A lone cysteine, flanked by arginines in a loop, marked the site on the target, a bacterial VOC domain-containing protein. The binder was a nanobody.

Target sequence: MSKGVLHHLELYVSDLDRTVEFWGWLLEALGYKPFQKWEKGRSWKLDETYIVFVQTEERFLDIPYHRCRVGLNHLAFHGESRAQIDDLTVRLENRGINVLYKDQHPYAGGNMHYAVYFEDPDRIKVEVVAPKD

Starting nanobody: QVQLVESGGGLVQPGGSLRLSCAASGFNIKEFFLTWVRQAPGKGPEWIADIEVDGVTFRDDSTKGRFTISRDNAKNTLYLQMTSLKPEDTALYYCTALEDVPFSFLGAKSYRGPGTQVTVSS

Predicted structure:
Amino acid sequence: MSKGVLHHLELYVSDLDRTVEFWGWLLEALGYKPFQKWEKGRSWKLDETYIVFVQTEERFLDIPYHRCRVGLNHLAFHGESRAQIDDLTVRLENRGINVLYKDQHPYAGGNMHYAVYFEDPDRIKVEVVAPKD
Amino acid sequence: QVQLVESGGGLVQPGGSLRLSCAASGFNIKEFFLTWVRQAPGKGPEWIADIEVDGVTFRDDSTKGRFTISRDNAKNTLYLQMTSLKPEDTALYYCTALEDVPFSFLGAKSYRGPGTQVTVSS
């Protein structure tokens, strides 16, 4: 029996092309590799966990995602080090990605929590957090 | 002193227009999710529109094209421009602000104004 570690996550997204451009870059920078590809979806995998992105059908696009509504507030990934977080932050800013909580960065999540927070194309909040050492 | 204060309501004839304001003091609205909500007598609250920290807006389909939400960060004020008003728009209109926090357990500040009455009647 598995330890209940997350096996996969599937997200429906507003525009798969924008999503693939953003998440492909980010997940590969975090060590993920391309996994599945089909006409309405793409996924990336690291070890035994994979993340799937699926194009939302037009009939369900009338209400966009909002992180304060019922559902997903954010996704958080383990980073390798504080140095990786710093490098990622610069790369996010250079790509024009909205970095959140800038006045508290890199401690927006607390004095013992070294992380960067940013948004994907659908305004899904994403966090990458350094190990505690 | 933290406050949200709505203004601009009143009695208006069908087809008329109103601009509601929600003035904030004691905090900066630019760091908050901002929402207009209305409540008619004997009914539950009804979400109308919200505006993200960066200015992206979302609106209820039933008011689509008639109501426009906006914000002026320099004046610390949220607006709702209402046009083509109908009797079914009669309600108490109020604004809310919800703090954008990294984790919910850190405690998000949440504020609500007392509301301004809009009455659409001939």

Numbering ran sequentially along each chain, not by an antibody scheme. However plausible they seem, all structures and binding effects here were computed, not measured. Each round changed the incumbent, the best design so far.

Round 1 changed aspartate 100 and leucine 106, both in the binder's CDR3, to glutamine. The starting nanobody could not be placed reliably on the target, so its contacts were unknown. For this variant, predicted association was disfavored relative to the incumbent. Its placement was also uncertain, leaving the loss unexplained.

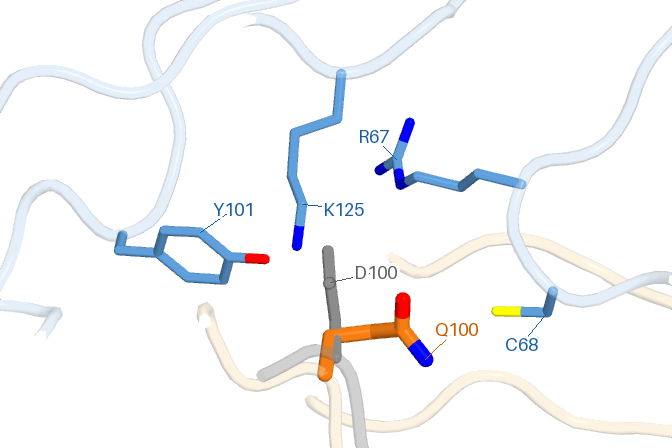
Aspartate 100 to glutamine, with the old side chain gray, the new one orange, and target Arg67, Cys68, Tyr101 and Lys125 blue. Throughout, dashed lines are the polar contacts of just the one model drawn; the text goes by what most predictions agree on, which may be fewer bonds.

Round 2 changed aspartate 50 to glutamate in CDR2 and aspartate 100 to asparagine, lengthening one acid and neutralizing the other. The pair was expected to weaken the complex. No trustworthy structure emerged to show why.

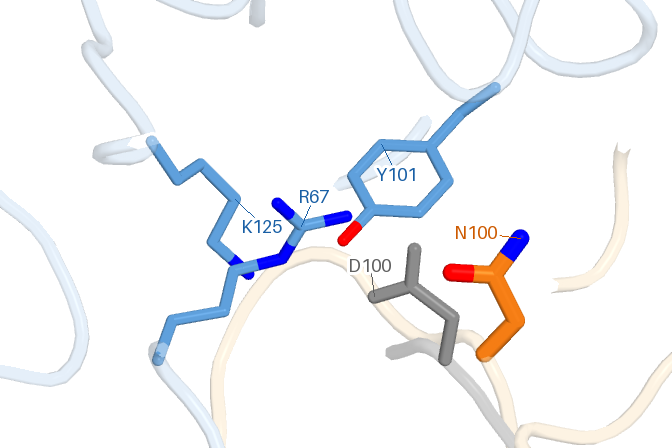
Aspartate 100 to asparagine, with target Arg67, Tyr101 and Lys125.

Round 3 changed aspartate 54 to glutamate in CDR2 and proline 102 to leucine in CDR3, enlarging both side chains. This binder was a weaker predicted hit than the incumbent, again without a dependable interface to interpret.

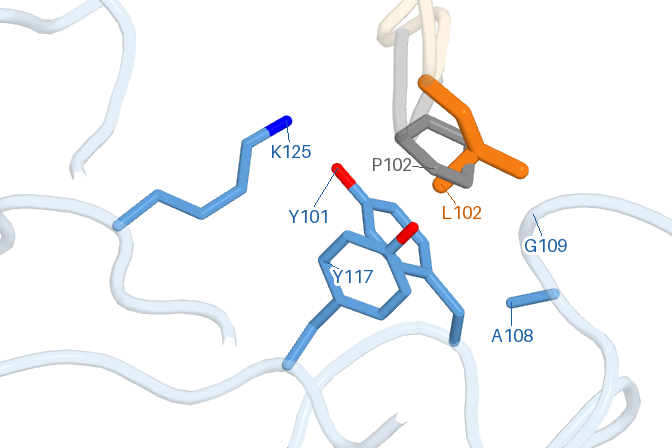
Proline 102 to leucine, with target Tyr101, Ala108, Tyr117 and Lys125.

Round 4 changed phenylalanine 33 to threonine, trading a CDR1 ring for a small polar group. Modelled association was less favorable, and the start remained the incumbent. The ring seemed useful, though its partners could not be identified.

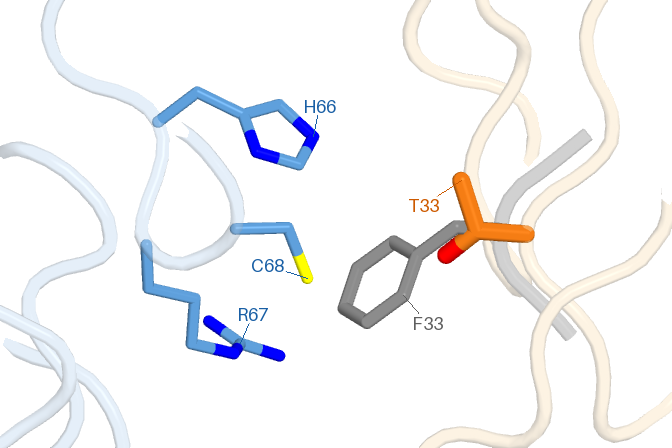
Phenylalanine 33 to threonine, with target His66, Arg67 and Cys68.

Round 5 changed glutamate 52 to tryptophan in CDR2 and proline 102 to alanine. Neither old residue had assignable contacts. The pair was expected to strengthen the complex greatly, and this design became the incumbent.

The nanobody now had a well-defined position. Its Trp52 lay against target Tyr65, His66 and Arg123. Its Ala102 nestled among target Tyr101, Ala108 and Tyr117, with a backbone hydrogen bond to Lys125. A broad indole plausibly suited the target's rings and flat arginine head, but this round could not separate the two changes.

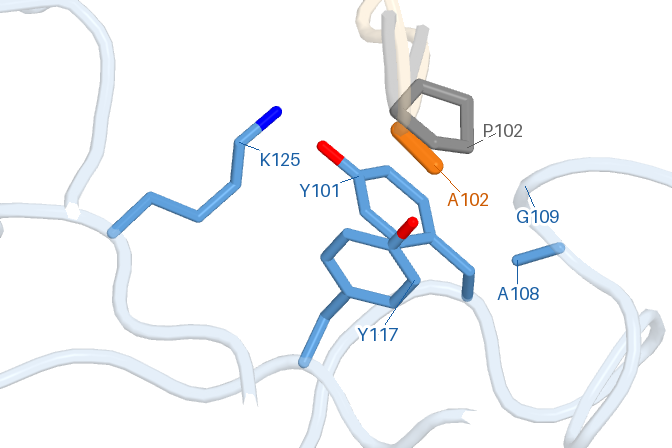
Proline 102 to alanine, with target Tyr101, Ala108, Tyr117 and Lys125.

Round 6 changed phenylalanine 58 to tyrosine in CDR2, where the ring had rested on target Pro64. The binder was a stronger computed hit and was carried forward. Tyr58 kept that contact and hydrogen-bonded to target Arg123, so the added hydroxyl probably supplied the gain.

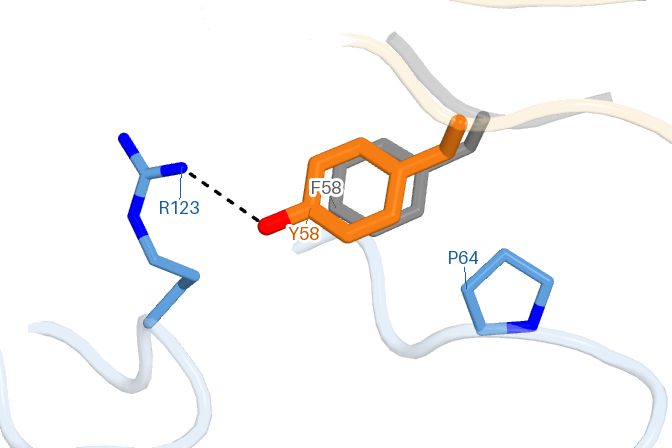
Phenylalanine 58 to tyrosine, with target Pro64 and Arg123.

Round 7 changed aspartate 100 to serine and leucine 106 to valine. The aspartate had formed a salt bridge with target Arg67 and had both touched and hydrogen-bonded to target Tyr101. The leucine had covered target Gly109. Predicted association was strongly disfavored relative to the incumbent, and the binder no longer had a reliable placement. Losing the charge pair was a likely cause, although the shorter valine may have contributed.

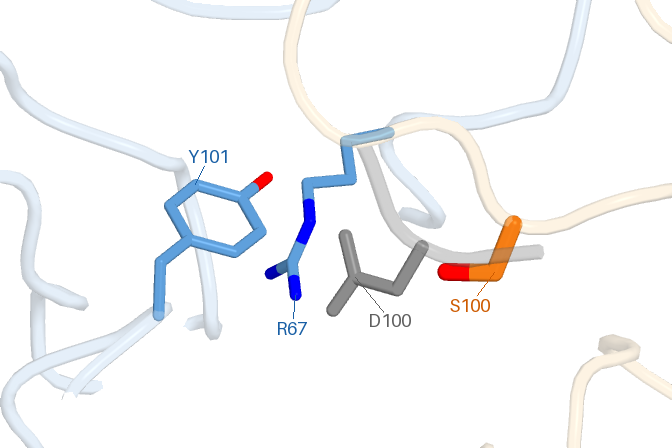
Aspartate 100 to serine, with target Arg67 and Tyr101.

Round 8 changed phenylalanine 33 to valine. The ring had lain along target His66, Arg67 and Cys68. This single change was expected to weaken the complex severely, and no credible arrangement remained. Hydrophobicity alone seemed insufficient: valine, like threonine earlier, was probably too small to cover this loop.

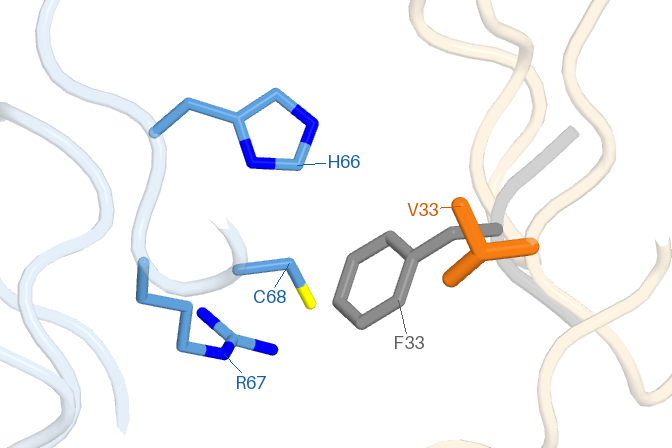
Phenylalanine 33 to valine, with target His66, Arg67 and Cys68.

Round 9 changed tyrosine 58 to glutamine and, in CDR3, phenylalanine 103 to histidine. The tyrosine had engaged target Pro64 and Arg123, and the phenylalanine had touched target Gly109. This binder was a stronger predicted hit and became the incumbent.

Gln58 stayed on target Pro64 and hydrogen-bonded to Arg69 and the backbone of Tyr65. His103 leaned on target Tyr117 and hydrogen-bonded to it and to Glu127, while binder Phe33 lost contact with target Arg67. Polar side chains apparently matched these polar surroundings better, though neither change could be credited alone.

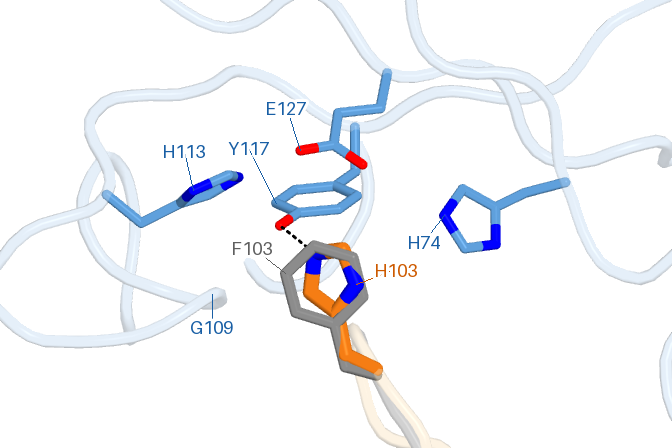
Phenylalanine 103 to histidine, with target His74, Gly109, His113, Tyr117 and Glu127.

Round 10 changed tryptophan 52 to aspartate. The indole had by then spanned target Tyr65, His66, Arg67 and Arg123. Computed association was heavily disfavored relative to the incumbent.

Asp52 formed a salt bridge with target Arg123 but sat near the like-charged Glu119. Binder Asp54 also approached that glutamate while gaining a hydrogen bond to target Asn98, and binder Glu31 neared target Asp103. The binder's framework Trp47 came off target Pro64, and its Asp50 off target His66. Lost packing and repulsion between acids probably outweighed the new bonds.

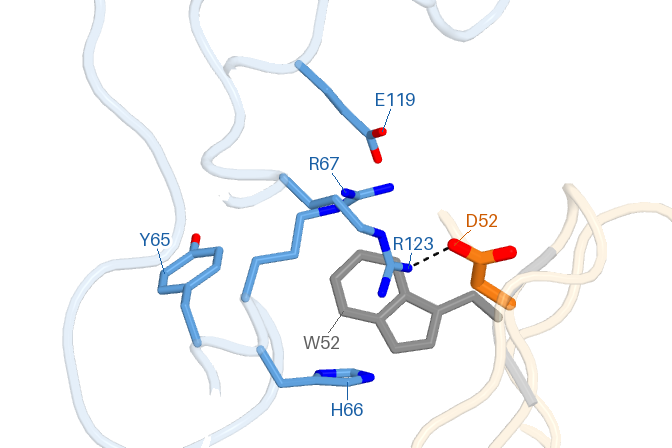
Tryptophan 52 to aspartate, with target Tyr65, His66, Arg67, Glu119 and Arg123.

Round 11 changed aspartate 50 to histidine and tryptophan 52 to glutamate. The aspartate had shared target His66 with the indole and formed a salt bridge with target Arg69. The pair was expected to weaken the complex greatly.

Both new residues hydrogen-bonded to His66, and binder Glu52 and Val56 touched target Arg123. However, the salt bridge vanished, binder Trp47 and Gln58 left target Pro64, and Gln58 lost its bond to target Tyr65. Binder Asp54 again neared target Glu119. The added polar contacts seemed a poor substitute for the earlier fit along the loop.

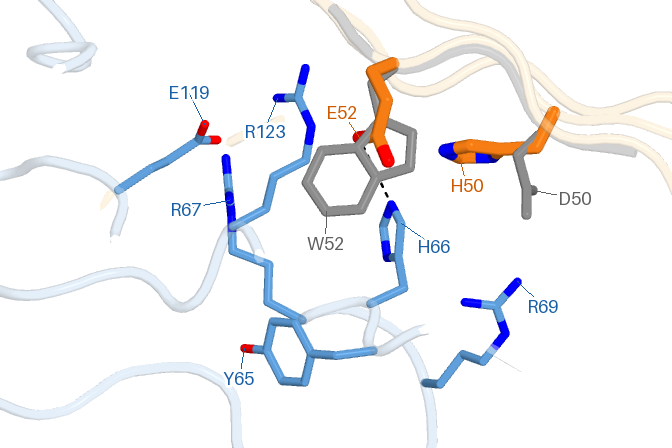
Tryptophan 52 to glutamate and aspartate 50 to histidine, with target His66, Arg69, Glu119 and Arg123.

Round 12 changed alanine 102 to proline and histidine 103 to asparagine. The alanine had contacted target Tyr101, Ala108, Tyr117 and Lys125, and the histidine target Tyr117 and Glu127. The binder was a comparable predicted hit, so the incumbent stayed.

Pro102 reproduced the alanine's contacts, and Asn103 hydrogen-bonded to target His74 and Tyr117. Unless opposing effects cancelled, both positions tolerated these alternatives, which hinted that tryptophan had mattered more in round 5.

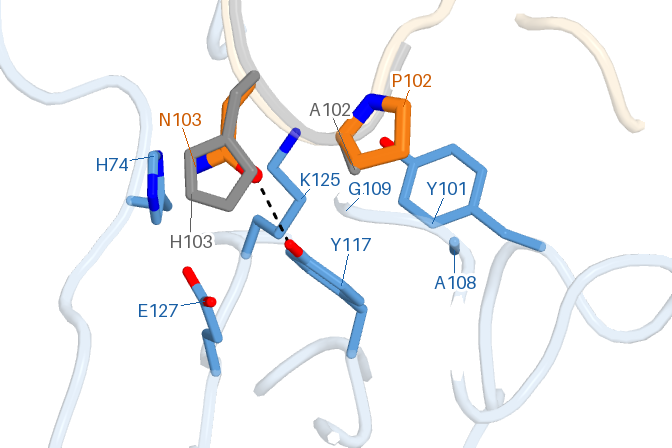
Alanine 102 to proline and histidine 103 to asparagine, with target His74, Tyr101, Tyr117 and Glu127.

Round 13 changed phenylalanine 33 to tryptophan and, in CDR3, valine 101 to aspartate. The ring had touched target His66 and Cys68, and the valine's backbone had hydrogen-bonded to target Tyr101 and Lys125. Modelled association was disfavored relative to the incumbent.

Trp33 additionally reached target Arg67 and Asp101 kept the backbone bonds, but binder Leu106 left target Gly109. Extra bulk or the cost of shielding a charge from water may have hurt; the contacts did not settle it.

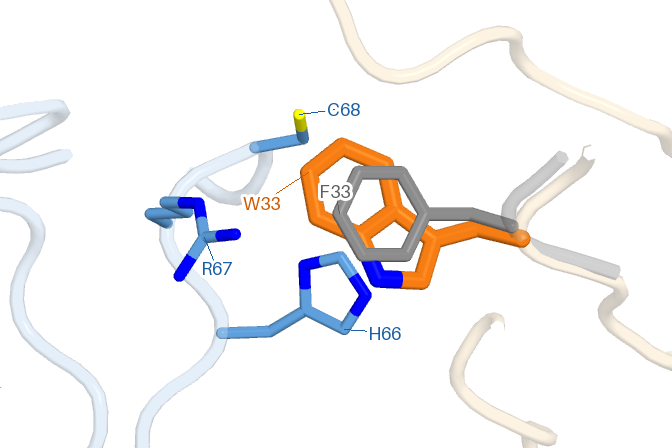
Phenylalanine 33 to tryptophan, with target His66, Arg67 and Cys68.

Round 14 changed tryptophan 52 to aspartate and alanine 102 to proline. The indole had bridged the target's His66 loop and Arg123, and the alanine had sat by target Tyr101 and Tyr117. The changes were expected to weaken the complex severely. Pro102 kept the alanine's contacts and added target Gly109. Asp52 paired with Arg123, but the packing losses and acid encounters elsewhere in round 10 recurred, pointing to the missing indole.

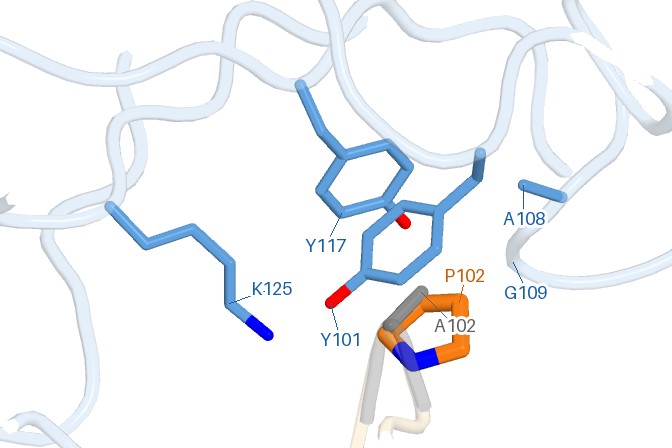
Alanine 102 to proline, with target Tyr101, Ala108, Gly109, Tyr117 and Lys125.

Round 15 changed tryptophan 52 to aspartate and glutamine 58 to tyrosine. Both old residues had engaged the target's His66 loop, the glutamine through Pro64, Tyr65 and Arg69. This binder was a far weaker predicted hit than the incumbent. Tyr58 lay on target Pro64 and His66 without the glutamine's hydrogen bonds, and Asp52 again paired with target Arg123 amid the same disturbances elsewhere. A ring at 58 apparently could not replace the one at 52.

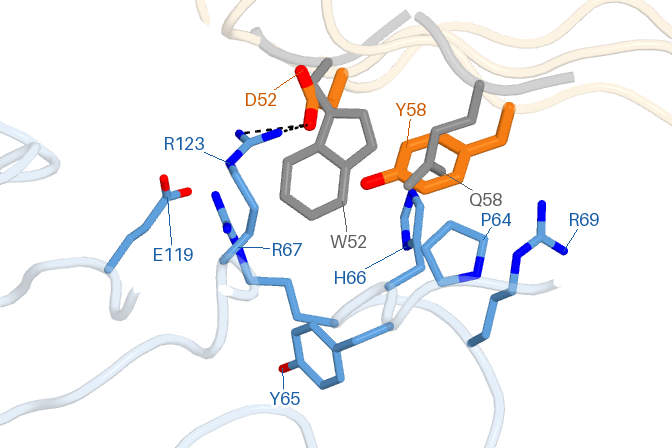
Glutamine 58 to tyrosine and tryptophan 52 to aspartate, with target Pro64, Tyr65, His66, Arg69 and Arg123.

The round 9 design was the best overall, predicted to bind far better than the start. It carried Trp52, Gln58, Ala102 and His103.

Final nanobody: QVQLVESGGGLVQPGGSLRLSCAASGFNIKEFFLTWVRQAPGKGPEWIADIWVDGVTQRDDSTKGRFTISRDNAKNTLYLQMTSLKPEDTALYYCTALEDVAHSFLGAKSYRGPGTQVTVSS

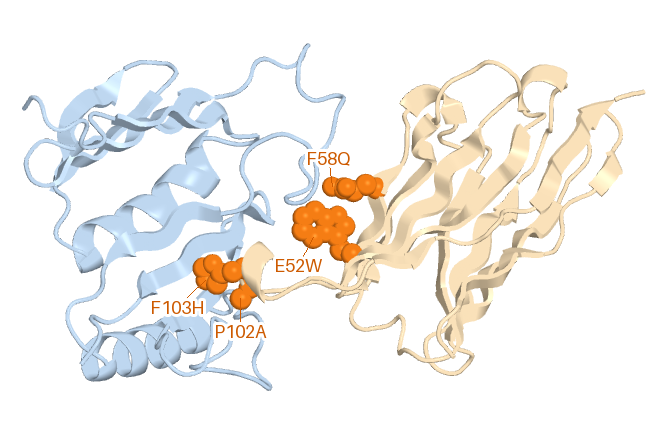
The final complex, target pale blue and binder pale orange, with side chains that differ from the start as orange spheres.

The predictions favored a binder that covered the target's Pro64 to Arg69 loop with large nonpolar side chains, above all Trp52 and Phe33, supported by Trp47 and by Leu98 against the cysteine. Binder Asp50, Asp54 and Asp100 paired with target Arg69, Arg123 and Arg67, respectively. The preferred designs had hydrogen-bonding side chains at binder positions 58 and 103, and a compact alanine or proline at 102, where the CDR3 backbone met target Lys125.

The predictions argued against shrinking binder position 33 and, on the evidence of paired changes only, against replacing Asp50 or Asp100. Most consistently they disfavored an acid at 52: despite the target's nearby arginines, that position did best with a broad aromatic face.